Substitutions in a minibinder against a Flavobacterium protein

The target was the minimal CRISPR polymerase domain-containing protein from an unclassified Flavobacterium, possibly just one domain of it.

Target sequence: MHNIYIRIDCDNVGDKIEFALYNDDPETAQKISDSIKINIKWLIDNMNQISKGKVLLIGSDDILFETNEEFFNIQKLENLRQEFFMKTNITLSIGVGISIIDALTNLNIAKISGKNRIILNRHSL

Starting binder: MDEYFARLERIRRFWEKTGNKDLTLFLLNHLERSARMYYMKMRFQGLASEEFEEAFEEILRKIDELRERVQ

Here is the predicted structure of the unmutated complex.
């Protein structure tokens, strides 16, 4: 039995904030920033509900979560990704791995592959 | 890389206009991650010329310079 690492990034939040800056609208930029903080808290609470693990890192629009293979359920994670979109209109890119580096690599693959998806190693999970 | 320099200039103007430290640092970190992702993609595809690598190092340097002034 080994640990499972889940790295979750909110798609296009930085881009949306930059677009507001392009339109000389710093108030909208701040509103988006404030909203994502609330959404990250929601995401953390729901990750705790679907698995027995812990948050290792909290960023402005991303998190790193640790659980183990006994409590990891890919379908529950997929359901959470969709629920987050329904709640927030923000898609998530997610990388899952047996190490922190593996999860980061898979997150980067998710982003390059078109975002809004979960990437994991089939043989490990 | 020209797009990334234009994005950095917009972040600099936002900082000078508002003084919003936390959001400016967020945007700088976002820009850096975006630039590193683009760099990795170009290297993976074998398209990272010497000129491209020099521009990548320059944008990272300029991002760091602004980050230092904001902090």
């Amino acid at each position: 039995m080994h640990n499972i690492y889940i790295r979750i990034d909110c798609d296009n939040v930085g881009d949306k904030i930059e677009f507001a800056l392009y339109n000389d609208d710093p108030e909208t930029a701040q509103k988006i920033s404030d909203s994502i903080k609330i959404n990250i808290k929601w995401l953390i609470d729901n990750m705790n509900q679907i698995s027995k693990g812990k948050v290792l890192l909290i960023g402005s629009d991303d998190i790193l979560f640790e659980t183990n293979e006994e409590f990891f359920n890919i379908q529950k994670l997929e359901n959470l990704r969709q629920e987050f979109f329904m709640k927030t209109n923000i898609t998530l890119s997610i990388g899952v791995g047996i190490s922190i580096i593996d999860a980061l690599t898979n997150l980067n693959i998710a982003k390059i592959s078109g975002k809004n998806r979960i990437i994991l190693n089939r043989h490990s999970l | 890389m020209d797009e990334y320099f234009a994005r950095l200039e917009r972040i600099r103007r936002f900082w000078e206009k508002t003084g919003n430290k936390d959001l400016t640092l967020f945007l700088l970190n976002h820009l850096e991650r975006s630039a590193r992702m683009y760099y990795m993609k170009m290297r993976f595809q074998g398209l990272a010329s010497e000129e491209f690598e020099e521009a990548f190092e320059e944008i990272l340097r300029k991002i760091d310079e602004l980050r230092e002034r904001v902090q």

All structures and binding effects described here were predicted by computation, not measured.

The first mutant carried F26->H in the binder's second helix, where the phenylalanine lay against target G14, I17, S60 and D61. With this substitution, the binder likely ranked below the starting design. It could not be placed reliably on the target, so contacts offered no explanation. The starting design remained the template, the best design so far and the basis for the next mutant.

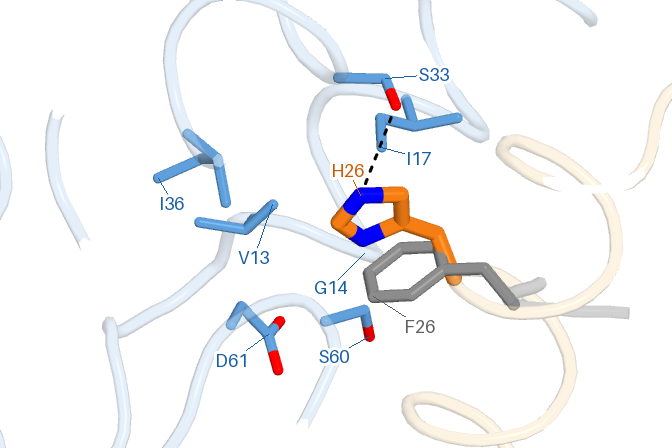
F26->H, with the old side chain in gray, the new one in orange, and target residues including G14, I17, S60 and D61 in blue. In every panel, a dashed line is a polar contact in that particular model; the text goes by what most predictions agree on, which may be fewer bonds.

The second mutant combined F26->H with M37->L and M40->F, farther along the same helix. M37 had touched target N108, K111 and I112, and M40 had touched N108. Together, the substitutions were expected to improve binding greatly, and this mutant became the template. H26 rested against target I17, S33 and S60 and hydrogen-bonded to S33 and D61. L37 kept the methionine's partners, while F40 spread across target T105, N108 and I109. Binder D22 also gained a salt bridge to target K37, though near the like-charged D34. Since H26 alone had hurt, the other two substitutions probably helped seat the helix, but their contributions could not be separated.

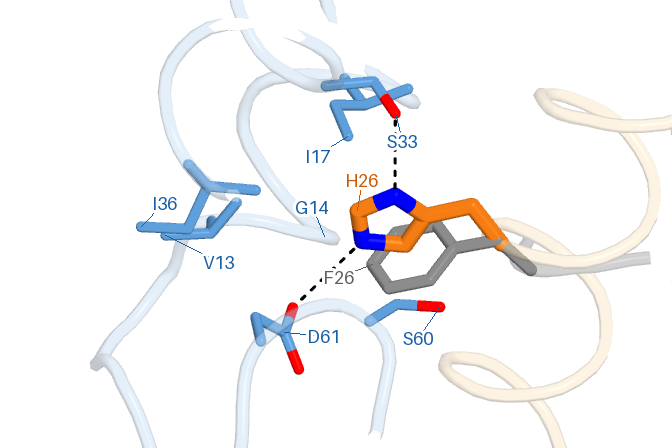
F26->H among target I17, S33, S60 and D61.

In the first helix, F14->I replaced a ring that leaned on target L21. Following this substitution, the binder was predicted to bind far more weakly. I14 still touched L21, so no lost partner explained the drop. Perhaps the short, branched side chain covered the leucine less well than a flat ring.

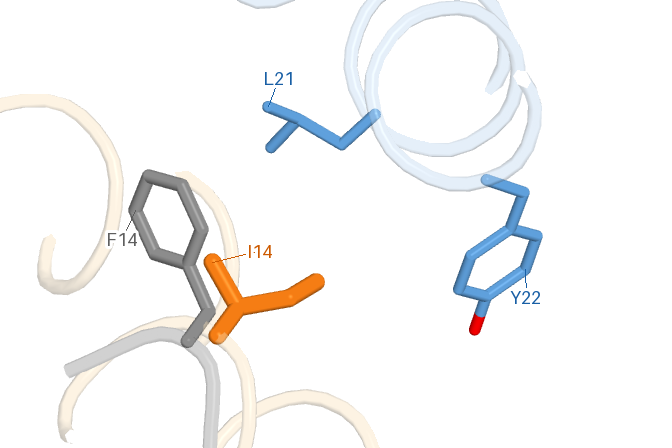
F14->I beside target L21 and Y22.

Next came F14->W, H26->A and K41->A. F14 had contacted target L21, H26 had hydrogen-bonded to target S33 and D61, and K41 had only grazed target I112. With these substitutions, the binder likely ranked far below the template. W14 reached target L21 and P26, A41 still grazed I112, and A26 kept just a faint contact with target S60. Losing the histidine's packing and hydrogen bonds was a plausible cause, although this mutant did not isolate it.

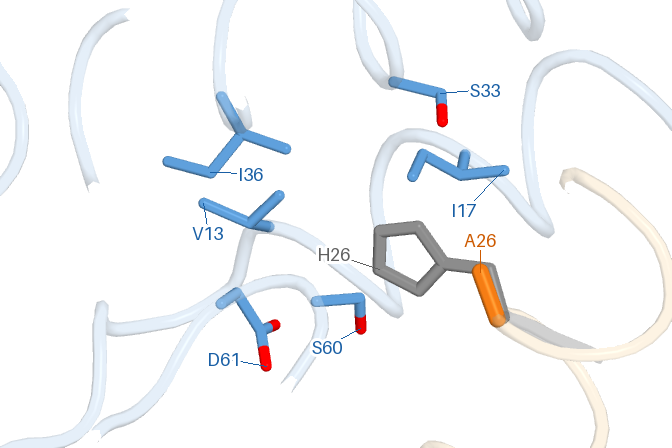
H26->A with target I17, S33, S60 and D61.

L37->A changed the side chain nestled against target N108, K111 and I112. It was expected to weaken binding sharply, and no dependable bound structure emerged. Alanine's methyl group was probably too small to reach the isoleucine and the hydrocarbon stem of the lysine.

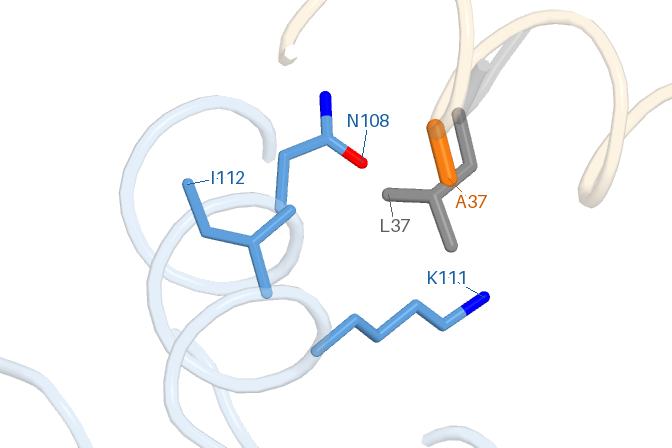
L37->A facing target N108, K111 and I112.

Another mutant joined R7->L, R33->Y and F40->L. Binder R7, in the first helix, had formed a salt bridge with target E18, R33 had paired with target D9 and D61, and F40 had covered target T105, N108 and I109. Following these substitutions, predicted binding was much weaker. The binder's position was uncertain. Removing two positive charges that faced acidic residues may have been costly, but the change at position 40 could also have contributed.

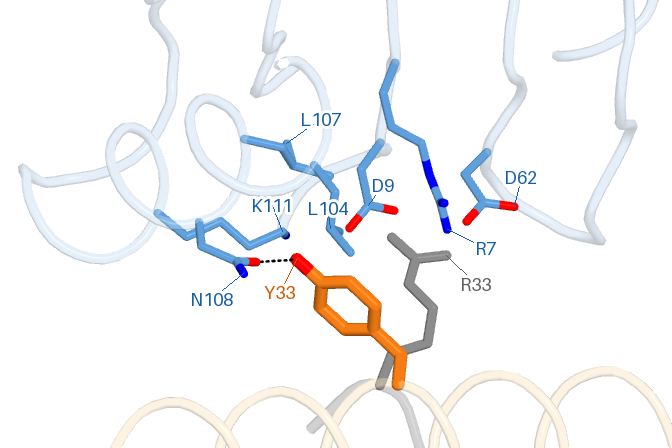
R33->Y near target D9, D62, L107 and K111.

L27->M altered a second-helix residue that sat against target I17, E18 and L21. With methionine there, the binder likely ranked alongside the template, which was kept. M27 held the same partners, although binder H30 lost a hydrogen bond to the backbone of target D15. A flexible nonpolar chain of similar size seemed to serve about as well as leucine.

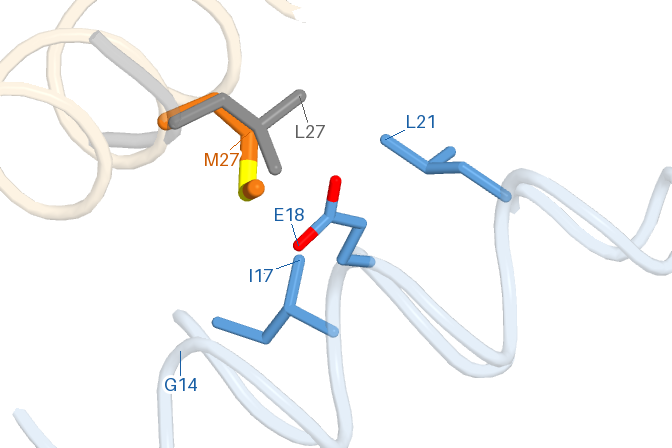
L27->M alongside target G14, I17, E18 and L21.

F14->Y, D22->E and R33->I were then made together. F14 had rested on target L21, D22 had paired with target K37, and R33 had bridged target D9 and D61. The combination was expected to weaken binding greatly, and it gave no trustworthy arrangement of the complex. Isoleucine cannot balance the charge of clustered carboxylates, which suggested one cause without clearing the other two substitutions.

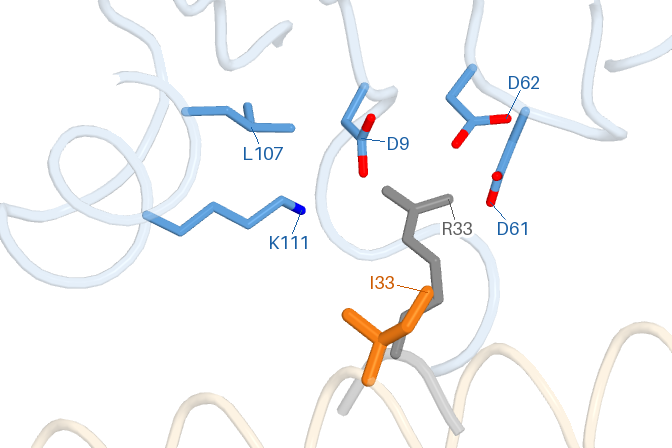
R33->I with target D9, D61, D62 and K111.

H26->Y exchanged the ring that touched target I17 and S60 and hydrogen-bonded to S33 and D61. Following this substitution, the binder was modelled as binding far more weakly. Y26 lay against target G14, I17 and S60 and still bonded to D61, but no longer engaged S33. In this template, the smaller histidine, with its two ring nitrogens, apparently fitted the polar partners better.

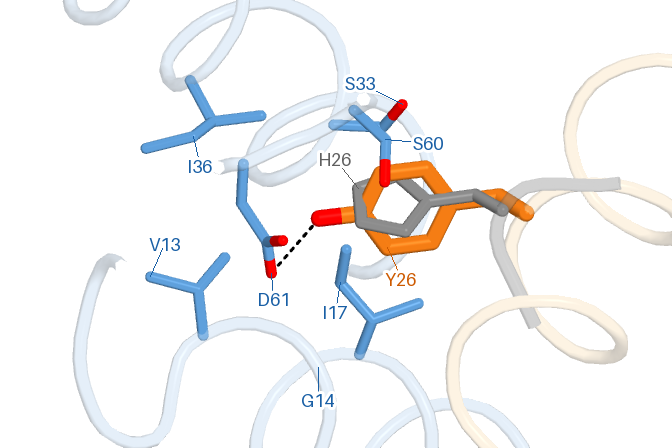
H26->Y amid target G14, I17, S33, S60 and D61.

The next mutant carried N20->H, L37->F and F40->L. N20, in the loop between the first two helices, had hydrogen-bonded to target Q30, while L37 and F40 had covered the target helix around N108. With these substitutions, the binder likely fell far below the template. Its placement was too uncertain to reveal new contacts. Crowding at position 37, reduced coverage at 40 and a lost loop bond were all possible causes.

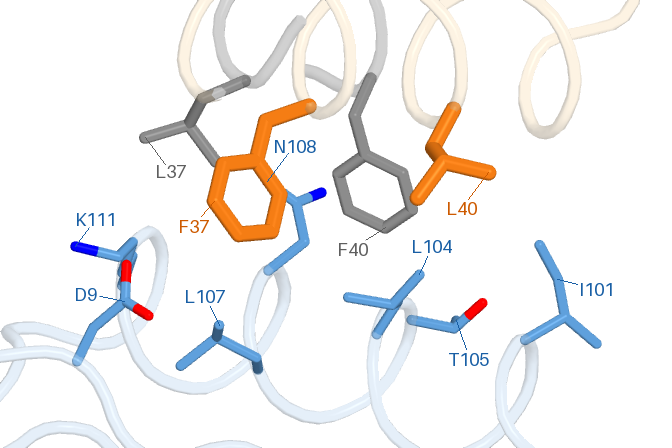
L37->F and F40->L near target L104, T105, N108 and K111.

L27->Y put an aromatic ring where leucine had met target I17, E18 and L21. It was expected to weaken binding by a wide margin. Y27 touched the same residues, so the contacts left the result unexplained. Given that methionine was tolerated, tyrosine may have been too bulky, rigid or polar.

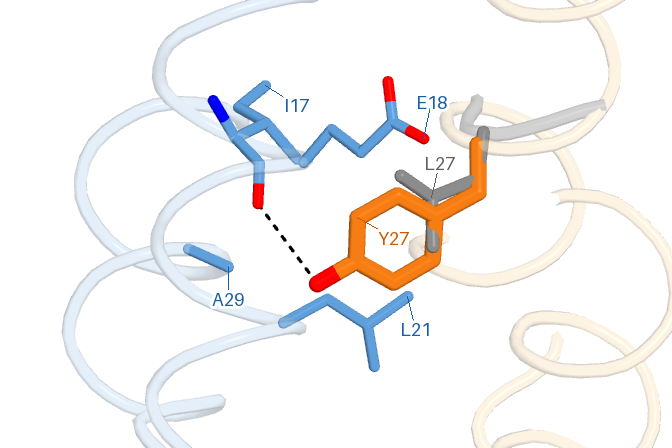
L27->Y beside target I17, E18, L21 and A29.

H26->M, L37->M and F40->M changed both the histidine bonded to target S33 and D61 and the pair lying around target N108. Following these substitutions, computed binding was far weaker, with no well-defined bound position. Methionine could not reproduce the histidine's hydrogen bonds, and three flexible chains may have been costly to order, though none could be blamed individually.

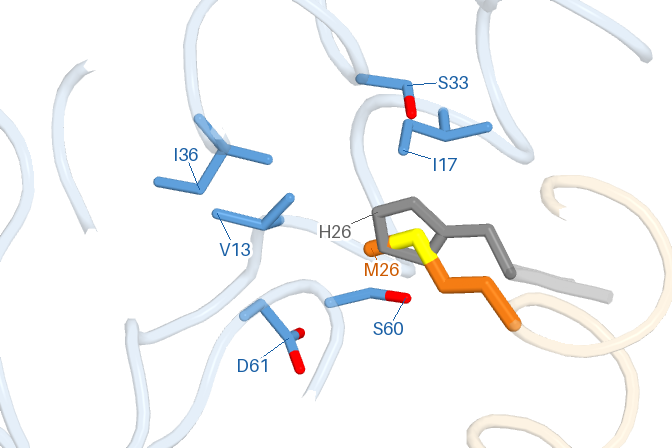
H26->M with target I17, S33, S60 and D61.

R33->K changed the shape of a positive side chain in the second helix. The arginine had formed salt bridges with target D9 and D61, touched D62, and lain near the target's positive K111. With lysine, the binder likely ranked above the template, and this mutant took its place. K33 formed salt bridges with D9, D61 and D62 and avoided the close approach to K111. Its compact charged tip probably fitted the acidic cluster better, outweighing the loss of binder F40's contact with target I109.

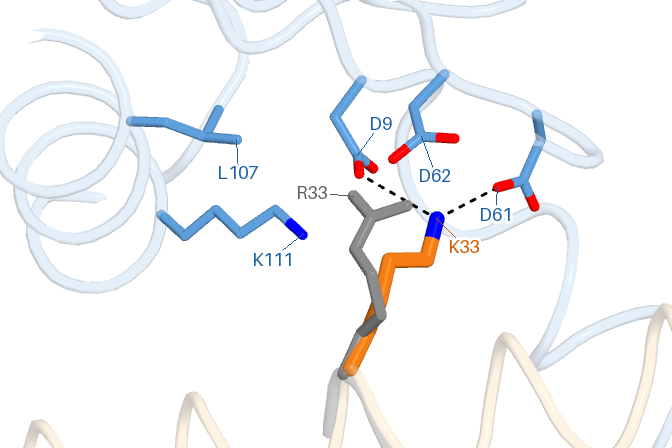
R33->K among target D9, D61, D62 and K111.

N20->T, F40->L and K41->L were made on this template, where N20 bonded to target Q30, F40 lay on target N108, and K41 lay on target I112. The set was expected to weaken binding severely. T20 only brushed Q30, while both leucines kept their predecessors' partners. The lost hydrogen bond or the smaller surface at position 40 might have mattered, but neither was tested alone.

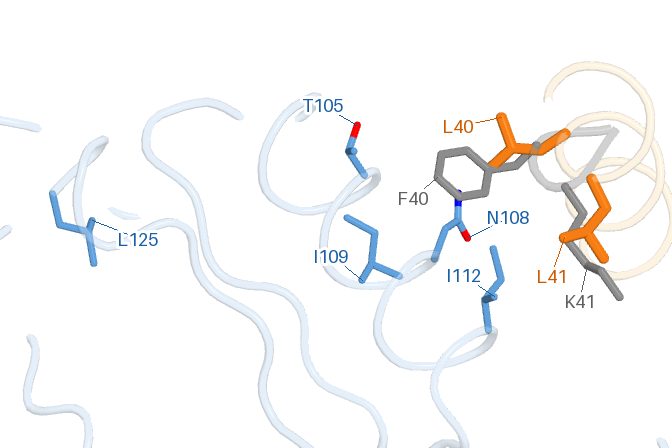
F40->L and K41->L opposite target T105, N108, I109 and I112.

S34->K lengthened a second-helix residue that had made no consistent contact with the target. Following this substitution, the binder was predicted to bind more weakly. Yet K34 formed a salt bridge with target D15, and binder D22 and L23 gained contacts with target Q30. These gains did not explain the outcome, a reminder that an added salt bridge need not repay the cost of taking charges out of water.

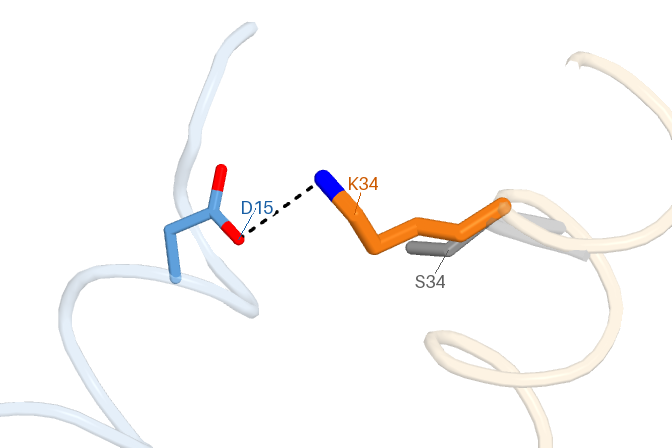
S34->K next to target D15.

D22->E extended the acidic side chain that paired with target K37 and sat close to target D34. With glutamate, the binder likely ranked below the template. E22 kept both the attraction and the repulsion, while binder N29 lost its hydrogen bond to target S60. The extra length may have nudged the helix out of position.

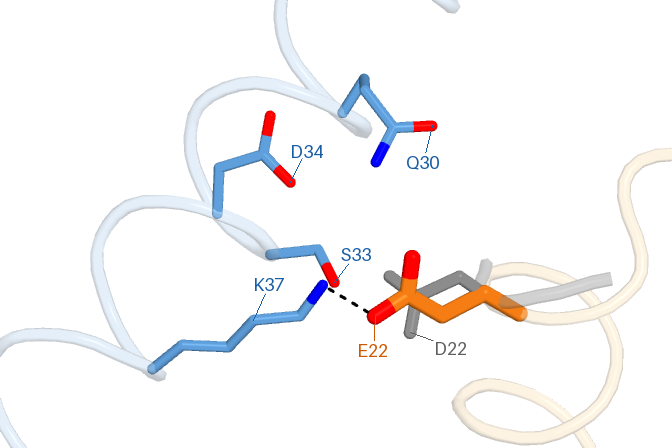
D22->E near target Q30, S33, D34 and K37.

The best design overall carried F26->H, R33->K, M37->L and M40->F. It was predicted to bind far better than the starting design, with a confidently modelled interface.

Final binder: MDEYFARLERIRRFWEKTGNKDLTLHLLNHLEKSARLYYFKMRFQGLASEEFEEAFEEILRKIDELRERVQ

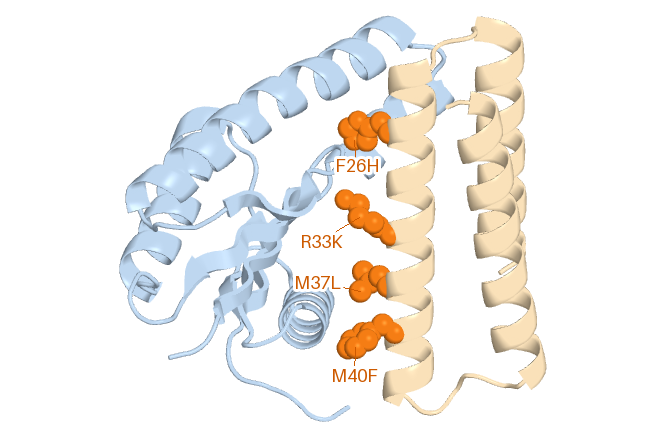
The whole final complex, with the target in pale blue, the binder in pale orange, and side chains that differ from the start as orange spheres.

The predictions favored an interface carried mainly by the binder's second helix. Lysine at position 33 suited the target's D9, D61 and D62 better than arginine. Leucine at 37 and phenylalanine at 40 covered the target helix around N108, although position 40 was never varied alone. Histidine at 26 linked target S33 and D61 alongside that pair, but was unfavorable as a lone change to the starting design. Near target L21, the preferences were phenylalanine at binder position 14 and leucine or methionine at 27. Binder R7, N20, D22 and H30 supplied polar links to target E18, Q30, K37 and D15, respectively.

The predictions disfavored isoleucine at 14, glutamate at 22, tyrosine at 26 or 27, lysine at 34 and alanine at 37, as well as both combinations that removed the positive charge at 33. On the whole, they rewarded side chains of the right size and shape at existing contacts more than an added contact.